User: The target is a YhcG N-terminal domain-containing protein from Enterobacterales: MLSNSIRPQYTIYYLGAKLIQCIREQASSTLDSIDLFDKFRKKTTSKITFVQYMYTLNWLYLLDLIELNENGDIVICF
The starting design is an 83-residue minibinder: HEKQKRLANVFFSILKALRENKEVLEMSEEEFRKFAEKKFREEGVYDEAFVKFLVGLHKAIREGSDEKMVEFMQESIIEMMNQ

This is the structural model for those sequences.
């Protein structure tokens, strides 16, 4: 009962959806994680931190929507 | 960007270990924390927020509740916004 409300743009559901949209806009099935971060900030807000992005990316990984290859690049599973 | 890439790679390495390696998943909280810290320090990067998050993630996975996992993930994002 700490916070009175959470702005919708800061929920894991909203951030996850926006990251999926960002991934779908890319022409490649394998994406550089830092390039994706830069594009994600532009689609949402420049206030999104790298840590928040990594948590969002982890969420997609736990849902089996992405994989991570040996180079640390993002591989699309959808 | 090079330091961020190293952080991301270490973070992803630990995520894969949690998912694929039962020995890592079965570590105690203290053992896992030391494991994670060692991984980050080996690459010359250390980030307390990532280590704290990974320790919490380790616990959430071991509890096996989808509801608790979603709650943990959401609380983690909110905590970073309220720094």
């Amino acid at each position: 009962m700490l916070s009175n409300s959470i702005r919708p743009q800061y929920t894991i559901y909203y951030l996850g959806a926006k990251l999926i949209q960002c991934i779908r806009e890319q022409a490649s099935s394998t994406l550089d994680s830092i390039d994706l971060f830069d594009k994600f900030r532009k689609k949402t807000t420049s206030k999104i931190t790298f840590v928040q992005y990594m948590y969002t990316l982890n969420w997609l990984y736990l849902l089996d929507l992405i994989e991570l290859n040996e180079n640390g690049d993002i591989v699309i599973c959808f | 960007h090079e330091k961020q890439k190293r952080l991301a790679n270490v973070f992803f390495s630990i995520l894969k270990a949690l998912r694929e390696n039962k020995e890592v998943l079965e570590m105690s909280e203290e053992e896992f924390r030391k494991f994670a810290e060692k991984k980050f320090r080996e690459e010359g990067v250390y980030d307390e927020a990532f280590v704290k998050f990974l320790v919490g993630l380790h616990k959430a996975i071991r509890e096996g509740s989808d509801e608790k996992m979603v709650e943990f993930m959401q609380e983690s994002i909110i905590e970073m916004m309220n720094q």
Where do they meet?

Expert: Mostly along the target's helices. Binder helix 1 lies against target Met54, Asn58, Tyr61 and the strand residue Leu68. Helix 4 sits by target Met54 and Tyr55, while helix 5 covers target Ile12, Tyr55 and Trp59 and reaches the loop around Tyr10. All structures and binding effects here are computed, not measured.

User: Does Gln4Val in the binder favour or disfavour binding?

Expert: It is predicted to disfavour binding. Gln4, in helix 1, rests against target Phe50. Valine is shorter and less suited to a helix, which may matter, but the variant cannot be placed reliably on the target, so its contacts are unknown.

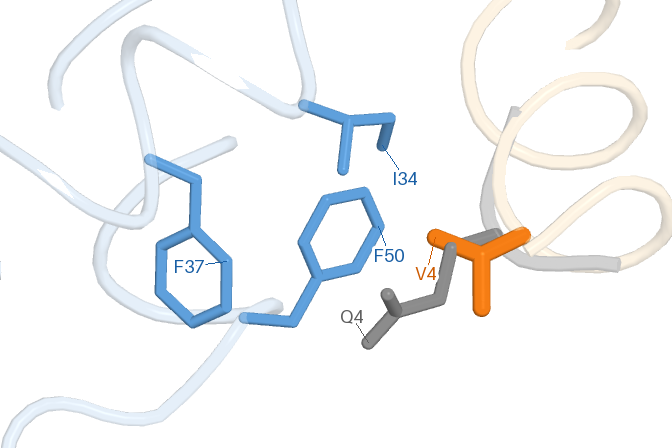
Gln4Val near target Ile34, Phe37 and Phe50, with the old side chain gray, the new one orange and target residues blue. The close-ups each come from a single predicted structure, whose polar contacts are dashed; the text follows the consensus of the predictions, so the two can differ.

User: Does Gln74Met retain, exceed or fall short of the binding of the running best?

Expert: Its predicted binding falls short, so the starting design stays. Gln74, in helix 5, touches target Thr11 and hydrogen-bonds to the backbone of target Ile12. Methionine lacks the amide for that bond, a plausible cause, though no dependable structure emerges.

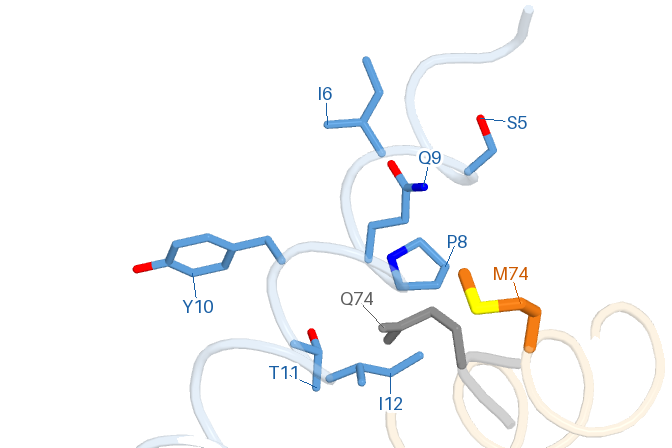
Gln74Met beside target Tyr10, Thr11 and Ile12.

User: Does Met81Gln raise, lower or preserve binding?

Expert: It raises predicted binding and is carried forward. Near the end of helix 5, glutamine keeps methionine's contact with target Tyr10 and adds a hydrogen bond to target Gln52. That polar pairing may outweigh the contact lost between binder Met80 and target Tyr55.

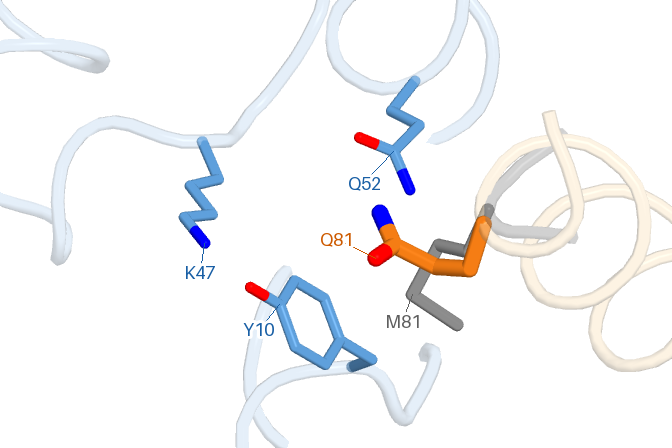
Met81Gln with target Tyr10, Lys47 and Gln52.

User: Is Lys16Glu favourable or unfavourable?

Expert: It is unfavourable in the prediction. Lys16, in helix 1, lies against target Leu68 and hydrogen-bonds to its backbone, whereas glutamate only grazes target Tyr61. A carboxylate cannot donate a hydrogen bond to a backbone carbonyl, which probably explains the loss.

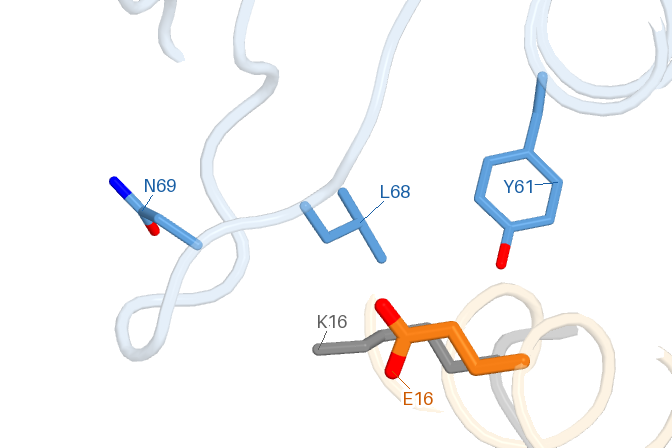
Lys16Glu near target Tyr61, Leu68 and Asn69.

User: How does Glu75Leu compare with the running best?

Expert: It retains about the same predicted binding and is not adopted. Neither side chain at this helix 5 position keeps a steady hold on the target, so the added hydrophobic surface seems to have no partner.

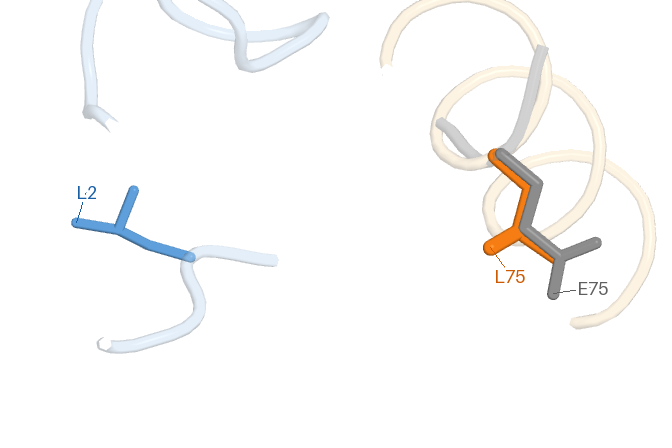
Glu75Leu shown with target Leu2.

User: What does Leu15Tyr do to binding?

Expert: It lowers computed binding. Binder Leu15, in helix 1, sits against target Asn58 and Tyr61. Tyrosine keeps both and reaches target Leu62, but binder Phe53 loses touch with Asn58. The larger ring may crowd its neighbours even as it gains a contact.

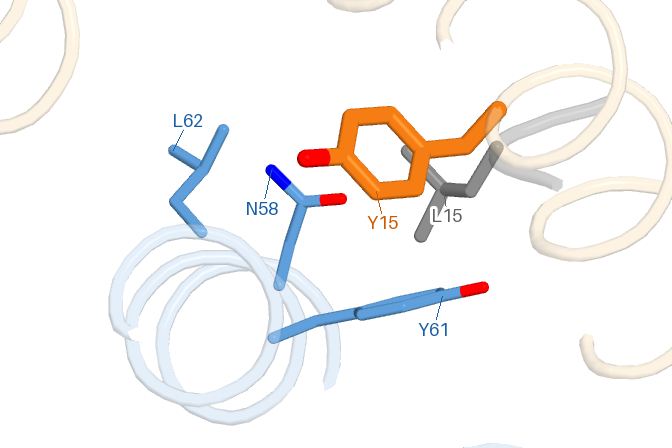
Leu15Tyr with target Asn58, Tyr61 and Leu62.

User: Does Arg19Lys favour or disfavour binding?

Expert: It is predicted to do neither, so arginine stays. From helix 1, both residues lean on target Tyr61, hydrogen-bond to its backbone and form a salt bridge with target Asp64. Either long, positive side chain appears to serve.

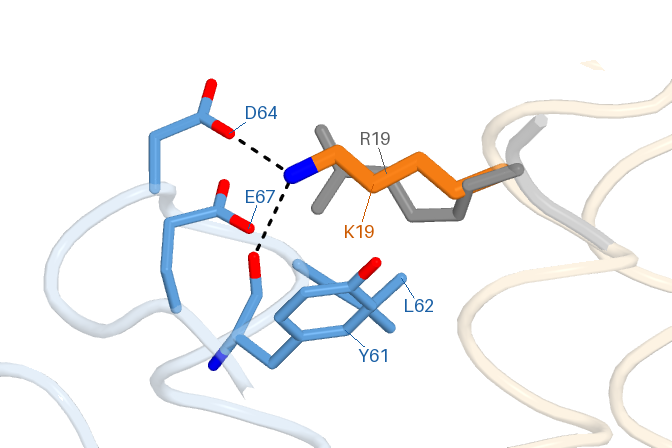
Arg19Lys near target Tyr61 and Asp64.

User: Does Gln74Leu match, exceed or fall short of the running best?

Expert: It falls far short in predicted binding. In the running best, Gln74 hydrogen-bonds to the backbones of target Tyr10 and Ile12. The leucine variant yields no trustworthy bound arrangement. Since methionine also does worse, the likely need is a polar group that satisfies this stretch of target backbone.

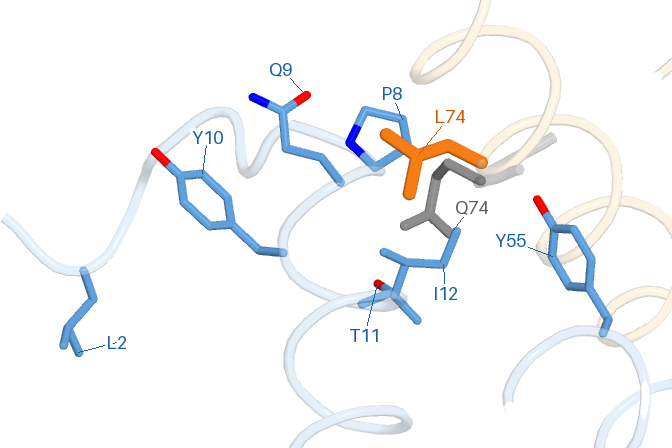
Gln74Leu beside target Tyr10, Thr11 and Ile12.

User: Does Leu15Ala raise, lower or preserve binding?

Expert: It roughly preserves modelled binding, and leucine remains. Alanine hardly reaches leucine's partners, target Asn58 and Tyr61, and binder Phe53 again loses Asn58. That loss alone therefore cannot explain the tyrosine round. The position seems to tolerate less bulk more readily than extra bulk.

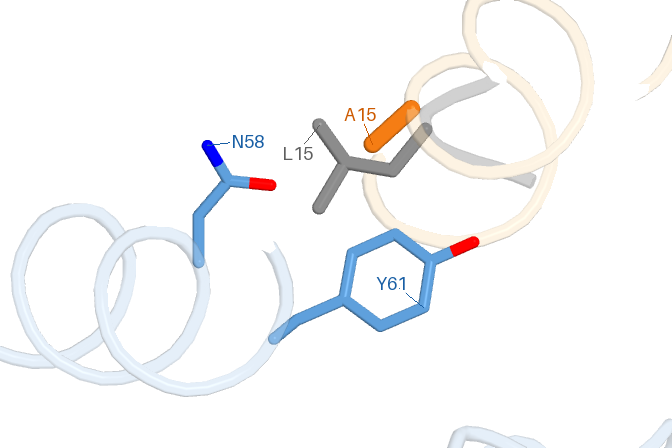
Leu15Ala with target Asn58 and Tyr61.

User: Does Ala8Leu work for or against binding?

Expert: It favours predicted binding and joins the running best. Ala8, in helix 1, touches only target Met54, while leucine also reaches target Leu57 and Leu68, probably filling hydrophobic space. Nearby packing shifts too: binder Leu7 gains target Met54 as binder Phe12 loses it, and binder Phe11 gains target Tyr55 as binder Phe50 loses it.

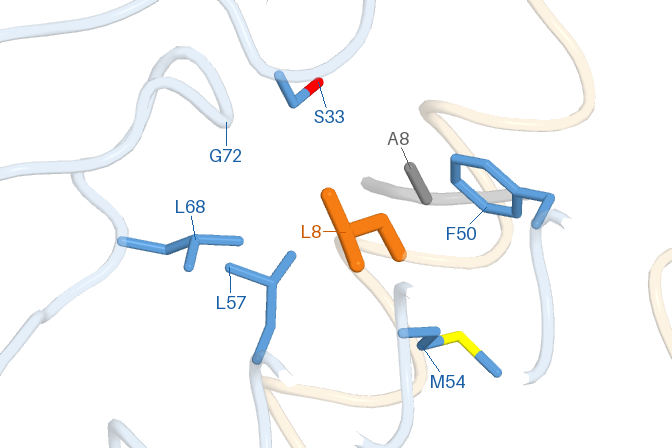
Ala8Leu among target Met54, Leu57 and Leu68.

User: Where does Phe53Tyr stand against the running best?

Expert: It is expected to retain similar binding, so phenylalanine stays. This helix 4 ring contacts target Tyr55 and Asn58. Tyrosine keeps the former and hydrogen-bonds to the latter. Binder Met73 gains contact with Asn58 while binder Phe11 and Phe12 lose it, so the effects may cancel.

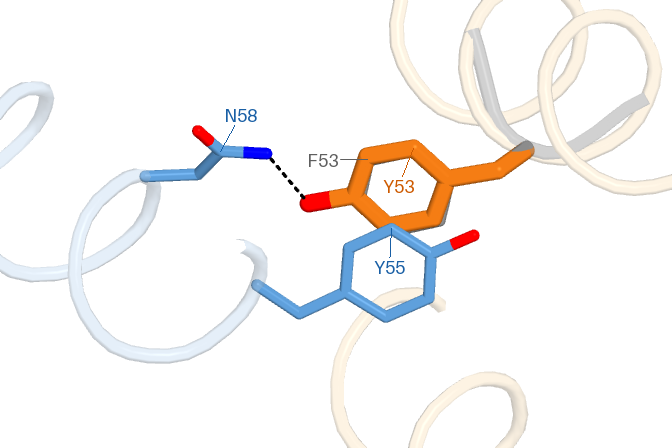
Phe53Tyr beside target Tyr55 and Asn58.

User: Does binding rise, fall or hold with Gln81His?

Expert: Predicted binding holds, and glutamine is kept. Both residues rest on target Tyr10. Glutamine's hydrogen bond to target Gln52 does not appear in the current running best, so histidine may have little to replace.

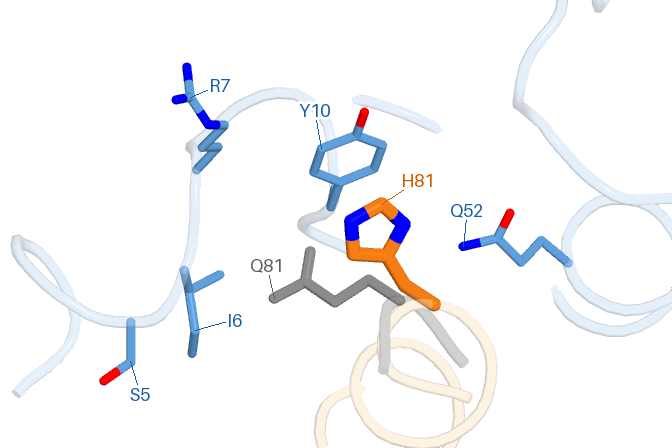
Gln81His near target Ile6, Tyr10 and Gln52.

User: Does Met80Ala favour or disfavour binding?

Expert: It is predicted to favour binding and is carried forward. Alanine keeps methionine's contacts with target Val51, Gln52 and Tyr55. Binder Gln81 gains a hydrogen bond to the backbone of target Lys47, and binder Gln74 reaches target Ile6. A small, helix-friendly residue may let helix 5 settle closer.

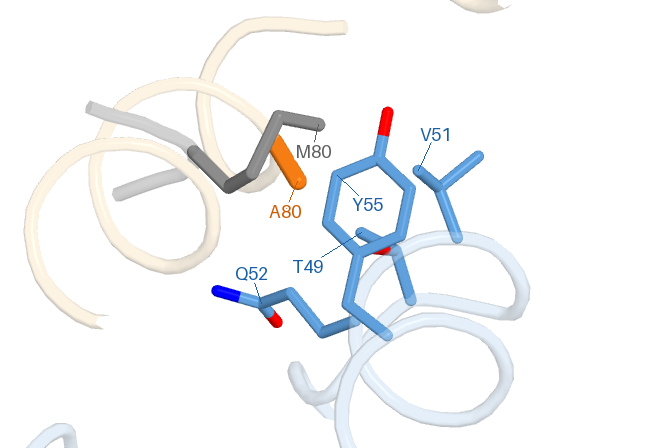
Met80Ala with target Thr49, Val51, Gln52 and Tyr55.

User: Does Met69Arg retain, exceed or fall short of the running best's binding?

Expert: It retains it in the prediction and is not adopted. Met69, in helix 5, only brushes target Trp59 and Leu62, and arginine finds no lasting partner. Contacts elsewhere come and go with no evident net benefit.

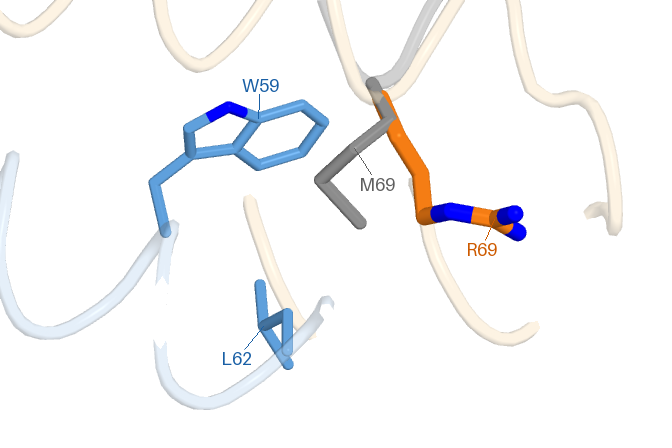
Met69Arg near target Trp59 and Leu62.

User: What is the effect of Val70Leu?

Expert: It preserves computed binding, leaving valine in place. Both side chains lie against target Tyr13 and Trp59 from helix 5. This aromatic patch seems equally well served by either aliphatic residue.

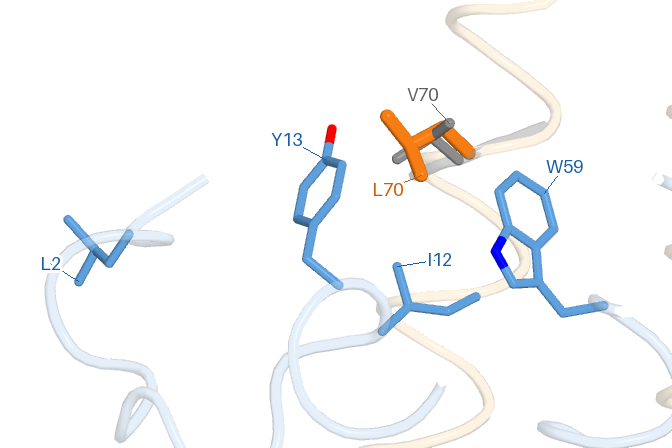
Val70Leu beside target Tyr13 and Trp59.

User: Is Gln81Lys favourable or unfavourable?

Expert: Neither, by prediction, so glutamine stays. Glutamine now hydrogen-bonds to target Gln52 and the backbone of target Lys47. Lysine bonds to target Tyr10 instead, while still touching Tyr10 and Gln52. This edge apparently accepts more than one polar arrangement.

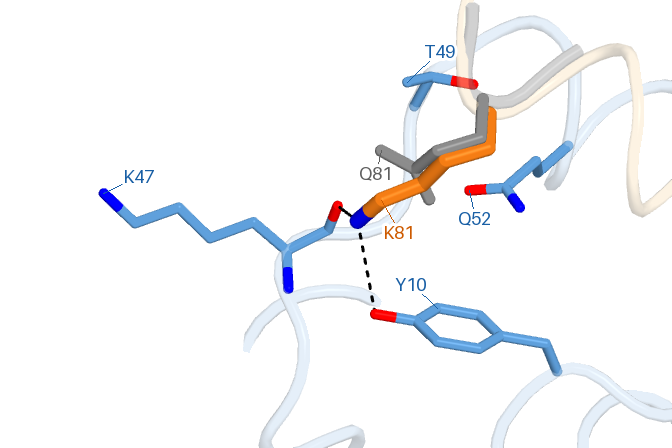
Gln81Lys with target Tyr10, Lys47 and Gln52.

User: How does the binder change Phe50Val compare with the running best?

Expert: It exceeds it in predicted binding and becomes the running best. In helix 4, phenylalanine touches target Val51 and Met54, while valine keeps only Met54. Binder Leu8 regains target Leu57 and Leu68, contacts that vary between models, and binder Ile78 gains target Tyr10. Less bulk may help the other helices seat, though valine's own contacts do not explain the gain.

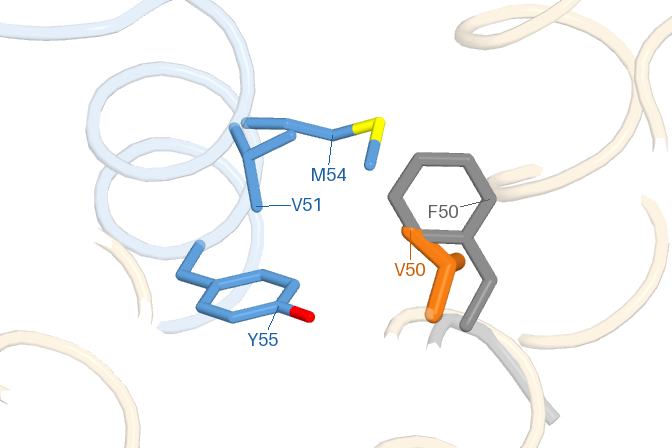
Phe50Val near target Val51, Met54 and Tyr55.

User: Does Lys16Arg raise, lower or preserve binding?

Expert: It preserves modelled binding, and lysine remains. Arginine keeps the hydrogen bond to the backbone of target Leu68 and adds a salt bridge with target Glu67. Taken with the glutamate round, this suggests that a positive donor matters, while the extra bridge adds little.

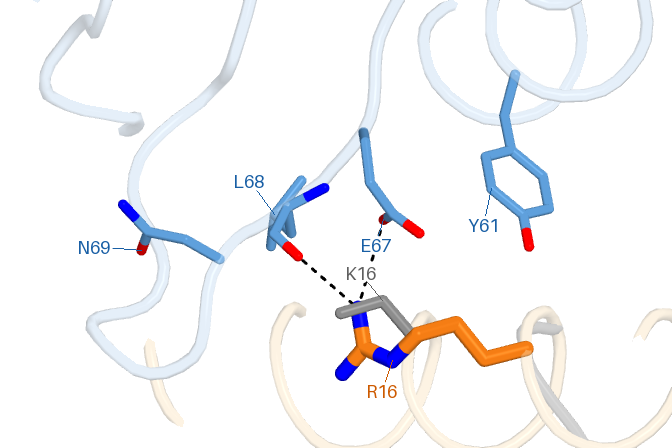
Lys16Arg beside target Glu67 and Leu68.

User: Does Glu71Arg favour or disfavour binding?

Expert: It is predicted to do neither and is not kept. Neither residue at this helix 5 position engages the target consistently, which may be why reversing the charge matters little. Binder Met73 loses contact with target Tyr55 at no apparent cost.

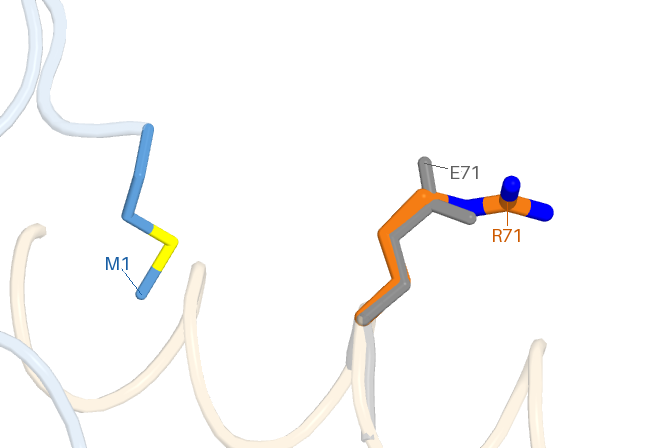
Glu71Arg shown with target Met1.

User: Which design ranks highest overall?

Expert: The one combining Ala8Leu, Phe50Val, Met80Ala and Met81Gln. Its predicted binding is far better than the starting design's, and its interface is modelled with confidence.
Its sequence is: HEKQKRLLNVFFSILKALRENKEVLEMSEEEFRKFAEKKFREEGVYDEAVVKFLVGLHKAIREGSDEKMVEFMQESIIEAQNQ

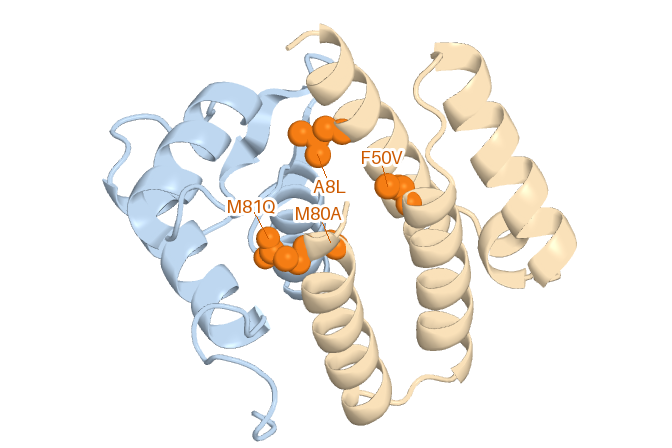
The whole final complex, with the target pale blue, the binder pale orange and side chains that differ from the start as orange spheres.

User: What does this target want from a binder?

Expert: The predictions favour a hydrophobic centre with side chains sized to fit. Binder Leu8, Phe11 and Phe12 cover the patch around target Met54, Leu57 and Leu68, while binder Phe53, Val70, Met73 and Ile77 cover the one around target Tyr55 and Trp59. Leucine outranks alanine at binder position 8, but smaller residues do better at 50 and 80, with valine and alanine respectively.

Around that centre, they favour hydrogen bonds to the target's backbone. On the binder, that means glutamine at 74, lysine or arginine at 16 and 19, and glutamine at 81, where histidine and lysine do about as well through other contacts.

They argue against hydrophobic replacements for binder Gln74, especially leucine, and against glutamate at 16, tyrosine at 15 and valine at 4. The changes tried at binder positions 69, 71 and 75, which have little contact with the target, bring no predicted gain.